# Reading a nanobody interface on a CdiI domain

A lone tyrosine marks one loop of the target, a CdiI C-terminal domain-containing protein from Enterobacterales. That loop and the strands beside it form the site for the nanobody variants compared here. Nothing was measured: every structure and outcome comes from a computational prediction.

Target sequence: MDNLLLSWSTLQNGGSEKYPSWERVNNLLHSLKINSGCVTIDYLDNEGYLLSELQVRMDNGIYLVTMLDENDEIFTFWDPTQSNDKIDILGDYWPARQLTKDFDFVVKVFKEFFDTGNVSKELLN

Starting nanobody: QLQLVESGGGLVQAGGSMRLSCAASRNIIRYTMGWHRQAPGKQRELVAKIFRRKKDPADSVKGRFTISRDNTKNTVYLQMNSLKVEDTAVYYCAARGFLTGLEYWGQGTQVTVSS

Predicted structure:
């Protein structure tokens, strides 16, 4: 059994939950469409150490999706047609190239990560 | 918002051992955790850090000090063996995020090694 930890936070609430169902993850992602905050899935080994992490942060309808893989590499959404202008996401500034407004993309990335612990480089790079 | 509280410091004789603890107010799974120290009149220096399973002790303490973490207790440890008078310092716990680079620091705990 994969050792998954689901975590979420908004201005109004937060929490964590071991061994989440996909339905739970999906429900939290949908709440993020209207509530600024973040949702995180951590894959842990049997001693509780981090193997990989996927996180999404949402602020004003804009999503930052990041993955940390098992090799300490960080991956994000990347659209080279967008500018490098910085946008404030929950108090941190990120280039527009790394951000998306496409919620369905976020769900697709989260489903792949939930199922496998990784995401293809065609989705995050 | 992440709060760190050190404990376990005190007076110890040279050649002795001591274990420092750092309790975190939230889970520390995603942070690089570290111990730093500052002796009187010196700059603060890294002693050891840990990210995931990778432990990186400073050269000055390799073989004598071991950093470890217990993610279920939100706690980081520094096991210090074969202590020398030169190890006398205030020891600080620190946490560093991998995305934002934000750092969180504890208040420090005094370690005094007597000859």
């Amino acid at each position: 059994m994969d050792n998954l930890l689901l975590s979420w936070s908004t201005l109004q609430n937060g929490g964590s939950e071991k061994y989440p169902s996909w339905e739970r993850v999906n429900n939290l992602l949908h709440s993020l469409k209207i509530n600024s905050g973040c949702v995180t899935i951590d894959y842990l080994d049997n001693e509780g150490y981090l193997l990989s992490e996927l996180q999404v942060r949402m602020d004003n309808g804009i999503y930052l999706v990041t993955m940390l893989d098992e090799n300490d590499e960080i991956f994000t959404f990347w659209d080279p047609t967008q500018s490098n202008d910085k946008i404030d996401i929950l108090g941190d500034y990120w280039p527009a190239r790394q951000l998306t407004k496409d919620f369905d993309f976020v769900v697709k990335v989260f489903k792949e990560f939930f199922d496998t612990g990784n995401v293809s480089k065609e989705l995050l790079n | 918002q992440l709060q760190l509280v050190e404990s376990g410091g005190g007076l110890v004789q040279a050649g002795g051992s001591m274990r420092l603890s750092c309790a975190a107010s939230r889970n520390i799974i995603r942070y690089t955790m570290g111990w730093h120290r500052q002796a009187p009149g010196k700059q603060r220096e890294l002693v050891a850090k840990i990210f995931r399973r990778k432990k990186d002790p400073a050269d000055s303490v390799k073989g004598r000090f071991t950093i470890s973490r217990d993610n279920t207790k939100n706690t980081v440890y520094l096991q210090m063996n074969s202590l020398k008078v030169e190890d006398t310092a205030v020891y600080y716990c620190a946490a560093r995020g991998f995305l934002t680079g934000l750092e969180y620091w504890g208040q420090g705990t005094q370690v005094t090694v007597s000859s």

Numbering runs sequentially along each chain and follows no antibody scheme. Each design mutates the template, meaning the best nanobody so far.

## Design 1: R52M

The binder's R52, in CDR2, forms a salt bridge with target D72, rests against target L68 and E70, and hydrogen-bonds to the target backbone at L50, L51 and D69. Should the binder carry R52M, its predicted affinity falls sharply. No reliable binding pose emerges, probably because methionine offers length without positive charge.

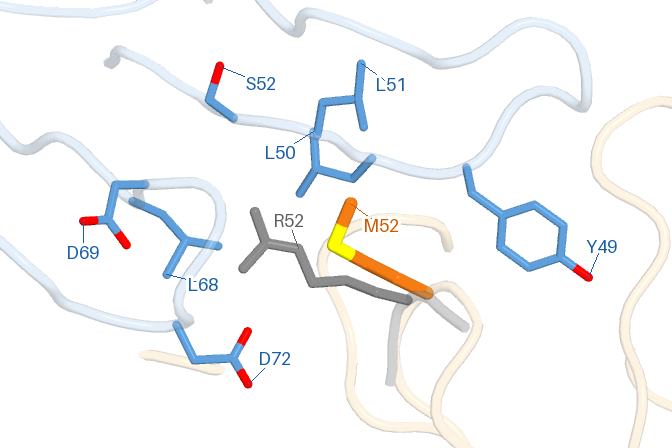
R52M laid onto the template's pose, with the old side chain gray, the new one orange, and target residues including L50, L51 and D72 blue. These views use one predicted model apiece and draw its polar contacts as dashes; the text counts only contacts that most of the models share.

## Design 2: R30K + T100Q

In CDR1, R30 pairs with target E53 and hydrogen-bonds to target Q55, close to the like charge of target R57. In CDR3, T100 touches target D92. According to the prediction, this variant binds far worse than the template. It cannot be placed with confidence, and neither mutation can be blamed alone.

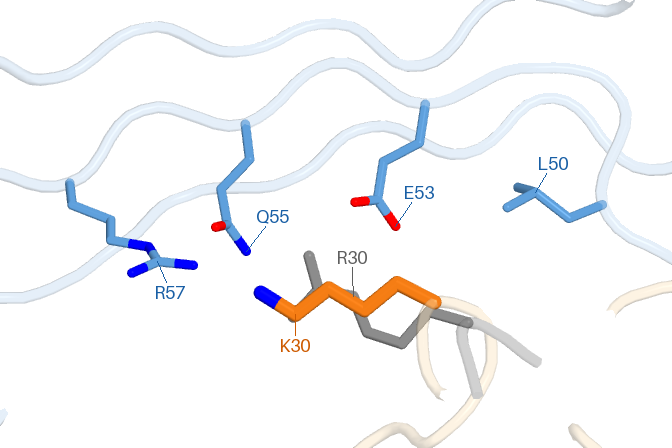
R30K beside target L50, E53, Q55 and R57.

## Design 3: R53K

The binder's R53, in CDR2, forms salt bridges with target D45 and E47 and lies against the target's loop tyrosine, Y49. The predicted affinity with R53K roughly equals that of the template, which is retained. Lysine keeps all three contacts, suggesting that either long, positive side chain suits this loop.

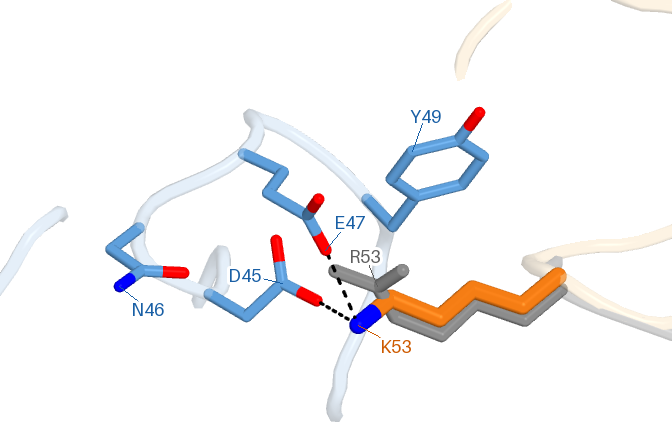
R53K beside target D45, E47 and Y49.

## Design 4: R52V

Valine replaces the arginine that reaches target D72 and the nearby backbone. The change is predicted to hurt binding severely. No convincing pose remains, plausibly because a short, branched hydrocarbon supplies neither a salt bridge nor side-chain hydrogen bonds.

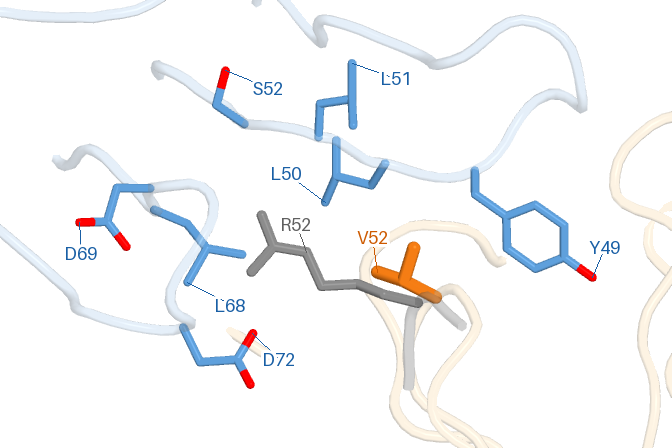
R52V laid onto the template's pose near target L50, L51, D69 and D72.

## Design 5: R53Y + F98Y

Tyrosines replace R53, the partner of target D45 and E47, and CDR3's F98, which lies against target E53, L68 and I74. Should the binder carry both, its affinity is expected to drop steeply. The pose becomes uncertain. Losing the charge at position 53 is a likely cause, though the new hydroxyl at 98 may contribute.

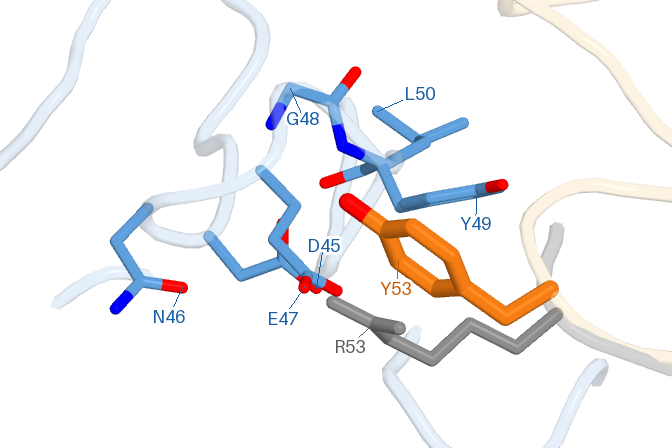
R53Y laid onto the template's pose near target D45, E47 and Y49.

## Design 6: R52N + F98L

This pair shortens R52, which pairs with target D72, and F98, which covers target L68 and I74. The variant is predicted to bind worse than the template. It has no dependable pose. Asparagine cannot keep the salt bridge, but its effect is inseparable from that of the leucine.

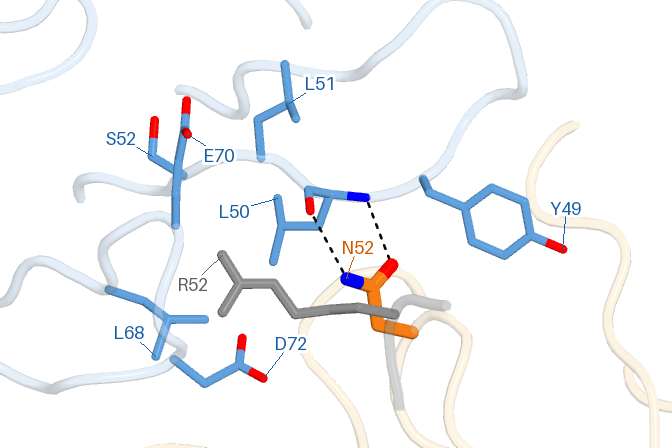
R52N beside target L50, L51, E70 and D72.

## Design 7: R53L

Leucine replaces the arginine that meets target D45, E47 and Y49. The computed affinity trails the template's by a wide margin, and the binder finds no clear placement. Since lysine is tolerated here, the loop appears to need positive charge more than hydrophobic contact.

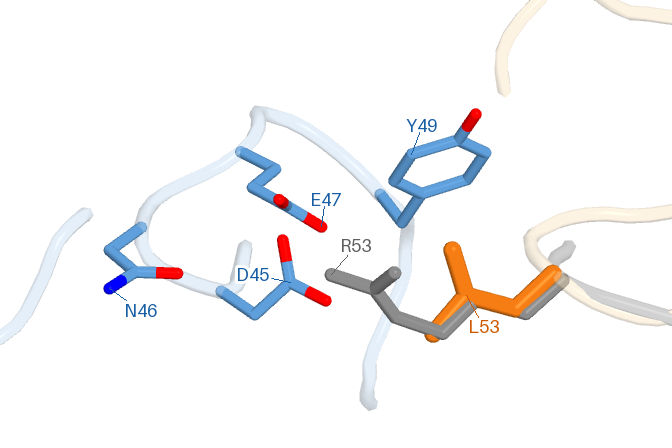
R53L laid onto the template's pose near target D45, E47 and Y49.

## Design 8: R26T + F98K

In CDR1, R26 has no consistent target contact, while CDR3's F98 touches target E53, L68 and I74. The double change is predicted to help binding greatly, and it becomes the template.

Binder T26 also lacks a steady partner, and K98 keeps only target L68. Binder R30 gains a hydrogen bond to target S7 and a salt bridge with target D42, and binder F51 meets target L50. Meanwhile, binder R52 and T100 lose their packing against target L68 and D92, respectively. Lysine may suit the acidic surroundings better than phenylalanine, but it forms no salt bridge, and neither mutation is tested alone.

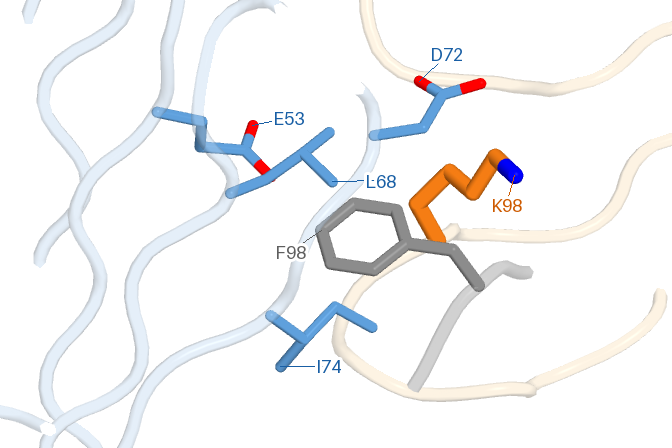
F98K beside target E53, L68, D72 and I74.

## Design 9: R52L + K98Y

In the new template, R52 still engages target D72 and the nearby backbone, and K98 leans on target L68. Should the binder carry R52L + K98Y, its modelled affinity plunges. No trustworthy pose results. Removing two positive charges from an acidic neighbourhood is a plausible explanation.

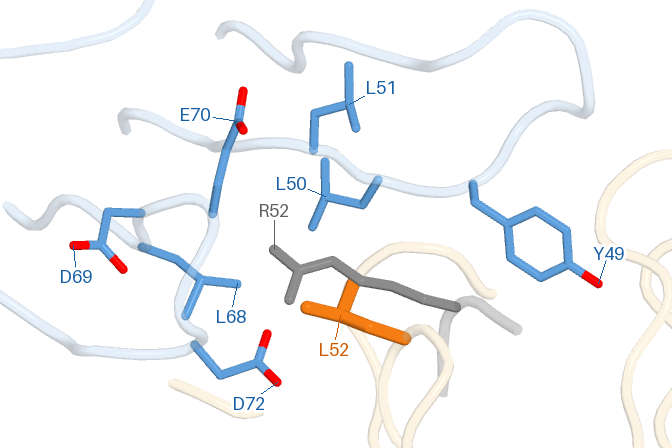
R52L beside target L50, L51, D69 and D72.

## Design 10: R52K

Besides pairing with target D72, binder R52 now hydrogen-bonds to the target backbone at L50, L51, D69 and E70. According to the prediction, R52K binds about as well as the template, which stays. Lysine keeps the salt bridge and the bond to target L51, and touches target L50 as binder F51 loses that contact. Charge therefore seems to matter more than the full set of backbone bonds.

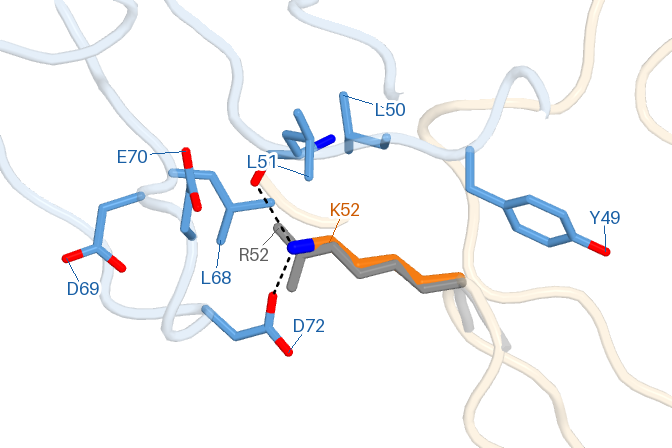
R52K beside target L50, L51, E70 and D72.

## Design 11: N27E

The binder's N27, in CDR1, only grazes target L5. The predicted affinity with N27E exceeds the template's, so the mutation is carried forward. Glutamate packs against target L5 and hydrogen-bonds to target S16, probably helped by its extra reach. Nearby, binder I29 trades target L50 for L5 and D42, and binder R30 also settles against D42.

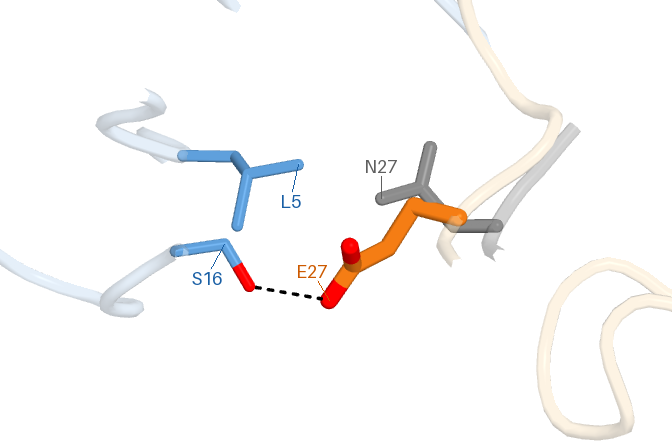
N27E beside target L5 and S16.

## Design 12: I29P

The binder's I29 now touches target L5, D42 and L44. The I29P change helps predicted binding and joins the template. Proline keeps only target L44, while the binder's framework N71 gains a hydrogen bond to the backbone of target E47 and packing against target G48. Proline restricts its own backbone, so it may hold CDR1 in a useful shape despite touching less.

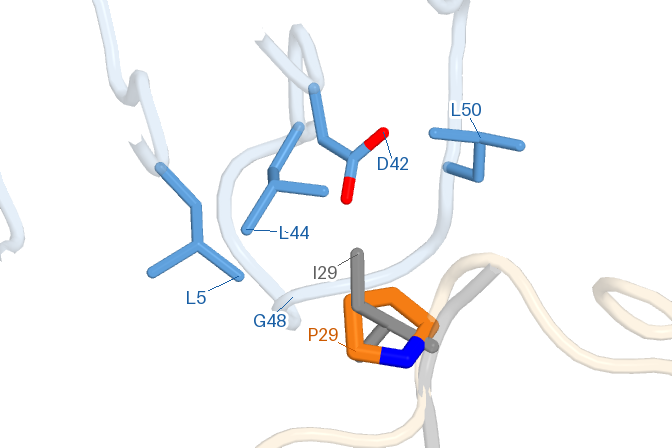
I29P beside target L5, D42 and L44.

## Design 13: T100W

The binder's T100 lightly brushes target Q55, R57 and D92. Should the binder carry T100W, its affinity is expected to hold roughly steady, and the template is unchanged. Tryptophan lies against target C38, R57 and L90, and binder L99 reaches target Q55. The contacts do not explain why this added packing brings no gain.

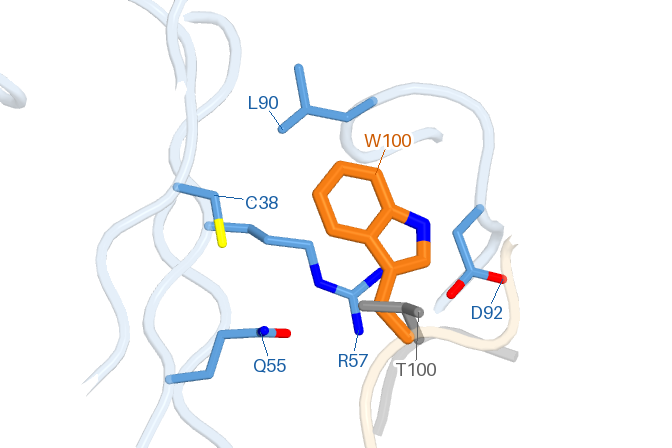
T100W beside target C38, R57, L90 and D92.

## Design 14: R52Y

Tyrosine replaces the arginine bonded to target D72 and the target backbone at L50, L51 and D69. The variant is predicted to bind far worse than the template. Its pose is unresolved, suggesting that a ring with a hydroxyl cannot stand in for a flexible, positive side chain.

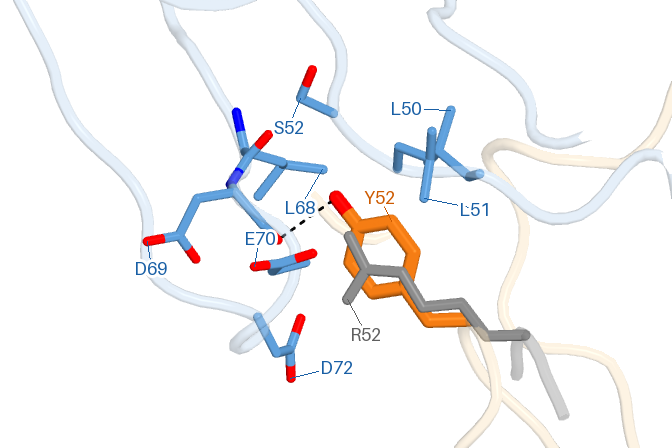
R52Y beside target L50, L51, D69 and D72.

## Design 15: P29G + R30G

Binder P29 rests on target L44, while binder R30 hydrogen-bonds to target S7 and forms salt bridges with target D42 and E53. The computed affinity with two glycines falls far short of the template's.

Both glycines merely skim the surface. Binder T26 takes over the bond to target S16 from binder E27, which pairs with target K18 instead. Lost salt bridges and a looser loop probably outweigh these new contacts, though each mutation's share is unknown.

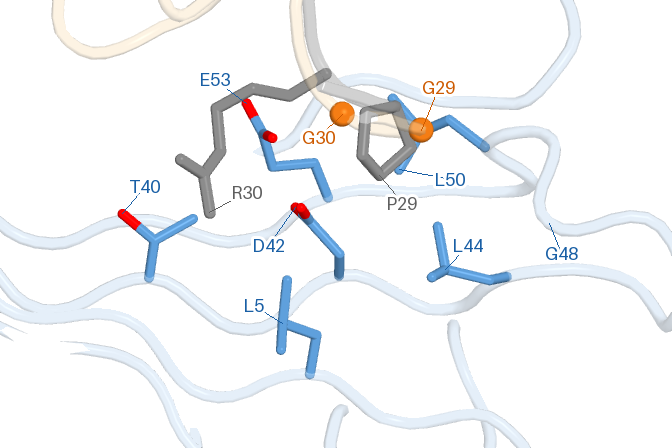
P29G + R30G beside target D42, L44, L50 and E53.

## Design 16: L99W

In CDR3, L99 nestles among target E53, T66, M67, L68 and I74, and its backbone hydrogen-bonds to target R57. The L99W change is predicted to hurt binding.

Tryptophan keeps most of these contacts, hydrogen-bonds to target E53 and reaches target Q55. However, binder K98 shifts from target L68 to I74, and binder R30 loses its packing against target D42. The larger ring may disturb its neighbours' fit.

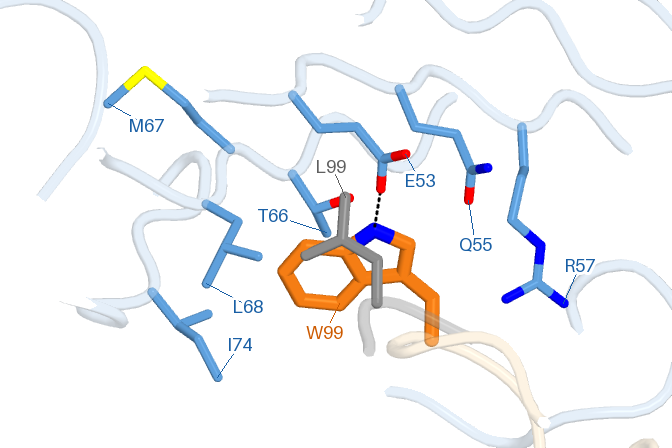
L99W beside target E53, Q55, T66, L68 and I74.

## Design 17: R52W + R53S

These mutations replace the CDR2 arginines that pair with target D72 and with target D45 and E47. Should the binder carry both, its predicted affinity drops heavily. No credible pose is found, consistent with the earlier designs that remove either charge.

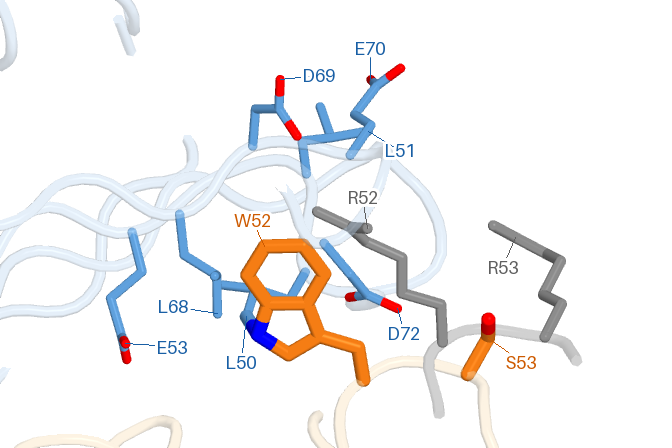
R52W + R53S with target L50, L51, D69 and D72.

## The final template

The best design overall is design 12, which carries R26T + N27E + I29P + F98K. It is predicted to bind far better than the starting nanobody, and its interface is modelled with confidence.

Final nanobody: QLQLVESGGGLVQAGGSMRLSCAASTEIPRYTMGWHRQAPGKQRELVAKIFRRKKDPADSVKGRFTISRDNTKNTVYLQMNSLKVEDTAVYYCAARGKLTGLEYWGQGTQVTVSS

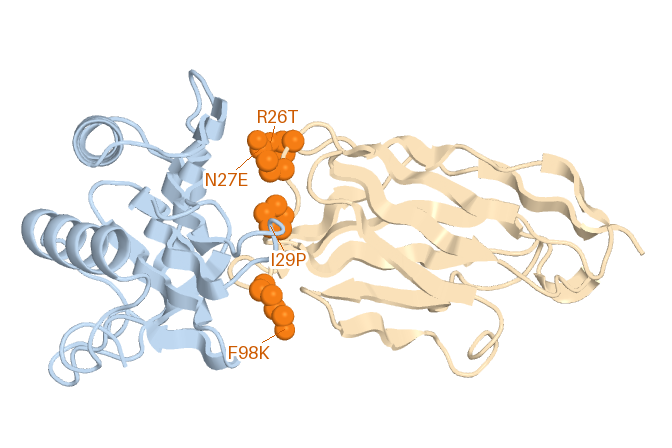
The final complex, with the target pale blue, the binder pale orange, and side chains that differ from the start as orange spheres.

## What this target wants

The predictions favor long, positive side chains at binder positions 52 and 53, the first facing target D72 and the second target D45 and E47. Lysine can replace either arginine individually, but every design with an uncharged residue at either position fares worse.

In CDR1, they favor glutamate at 27 to reach target L5 and S16, and proline at 29 against target L44. Arginine at 30, paired with target D42 and E53, also appears valuable, although it is only changed alongside other positions. Likewise, threonine at 26 and CDR3's lysine at 98 are supported only as a pair.

At binder position 99, the predictions prefer leucine to tryptophan on the patch around target L68 and I74, and extra bulk at 100 earns nothing. They argue most strongly against neutralizing the CDR2 charges or stripping positions 29 and 30 to glycine.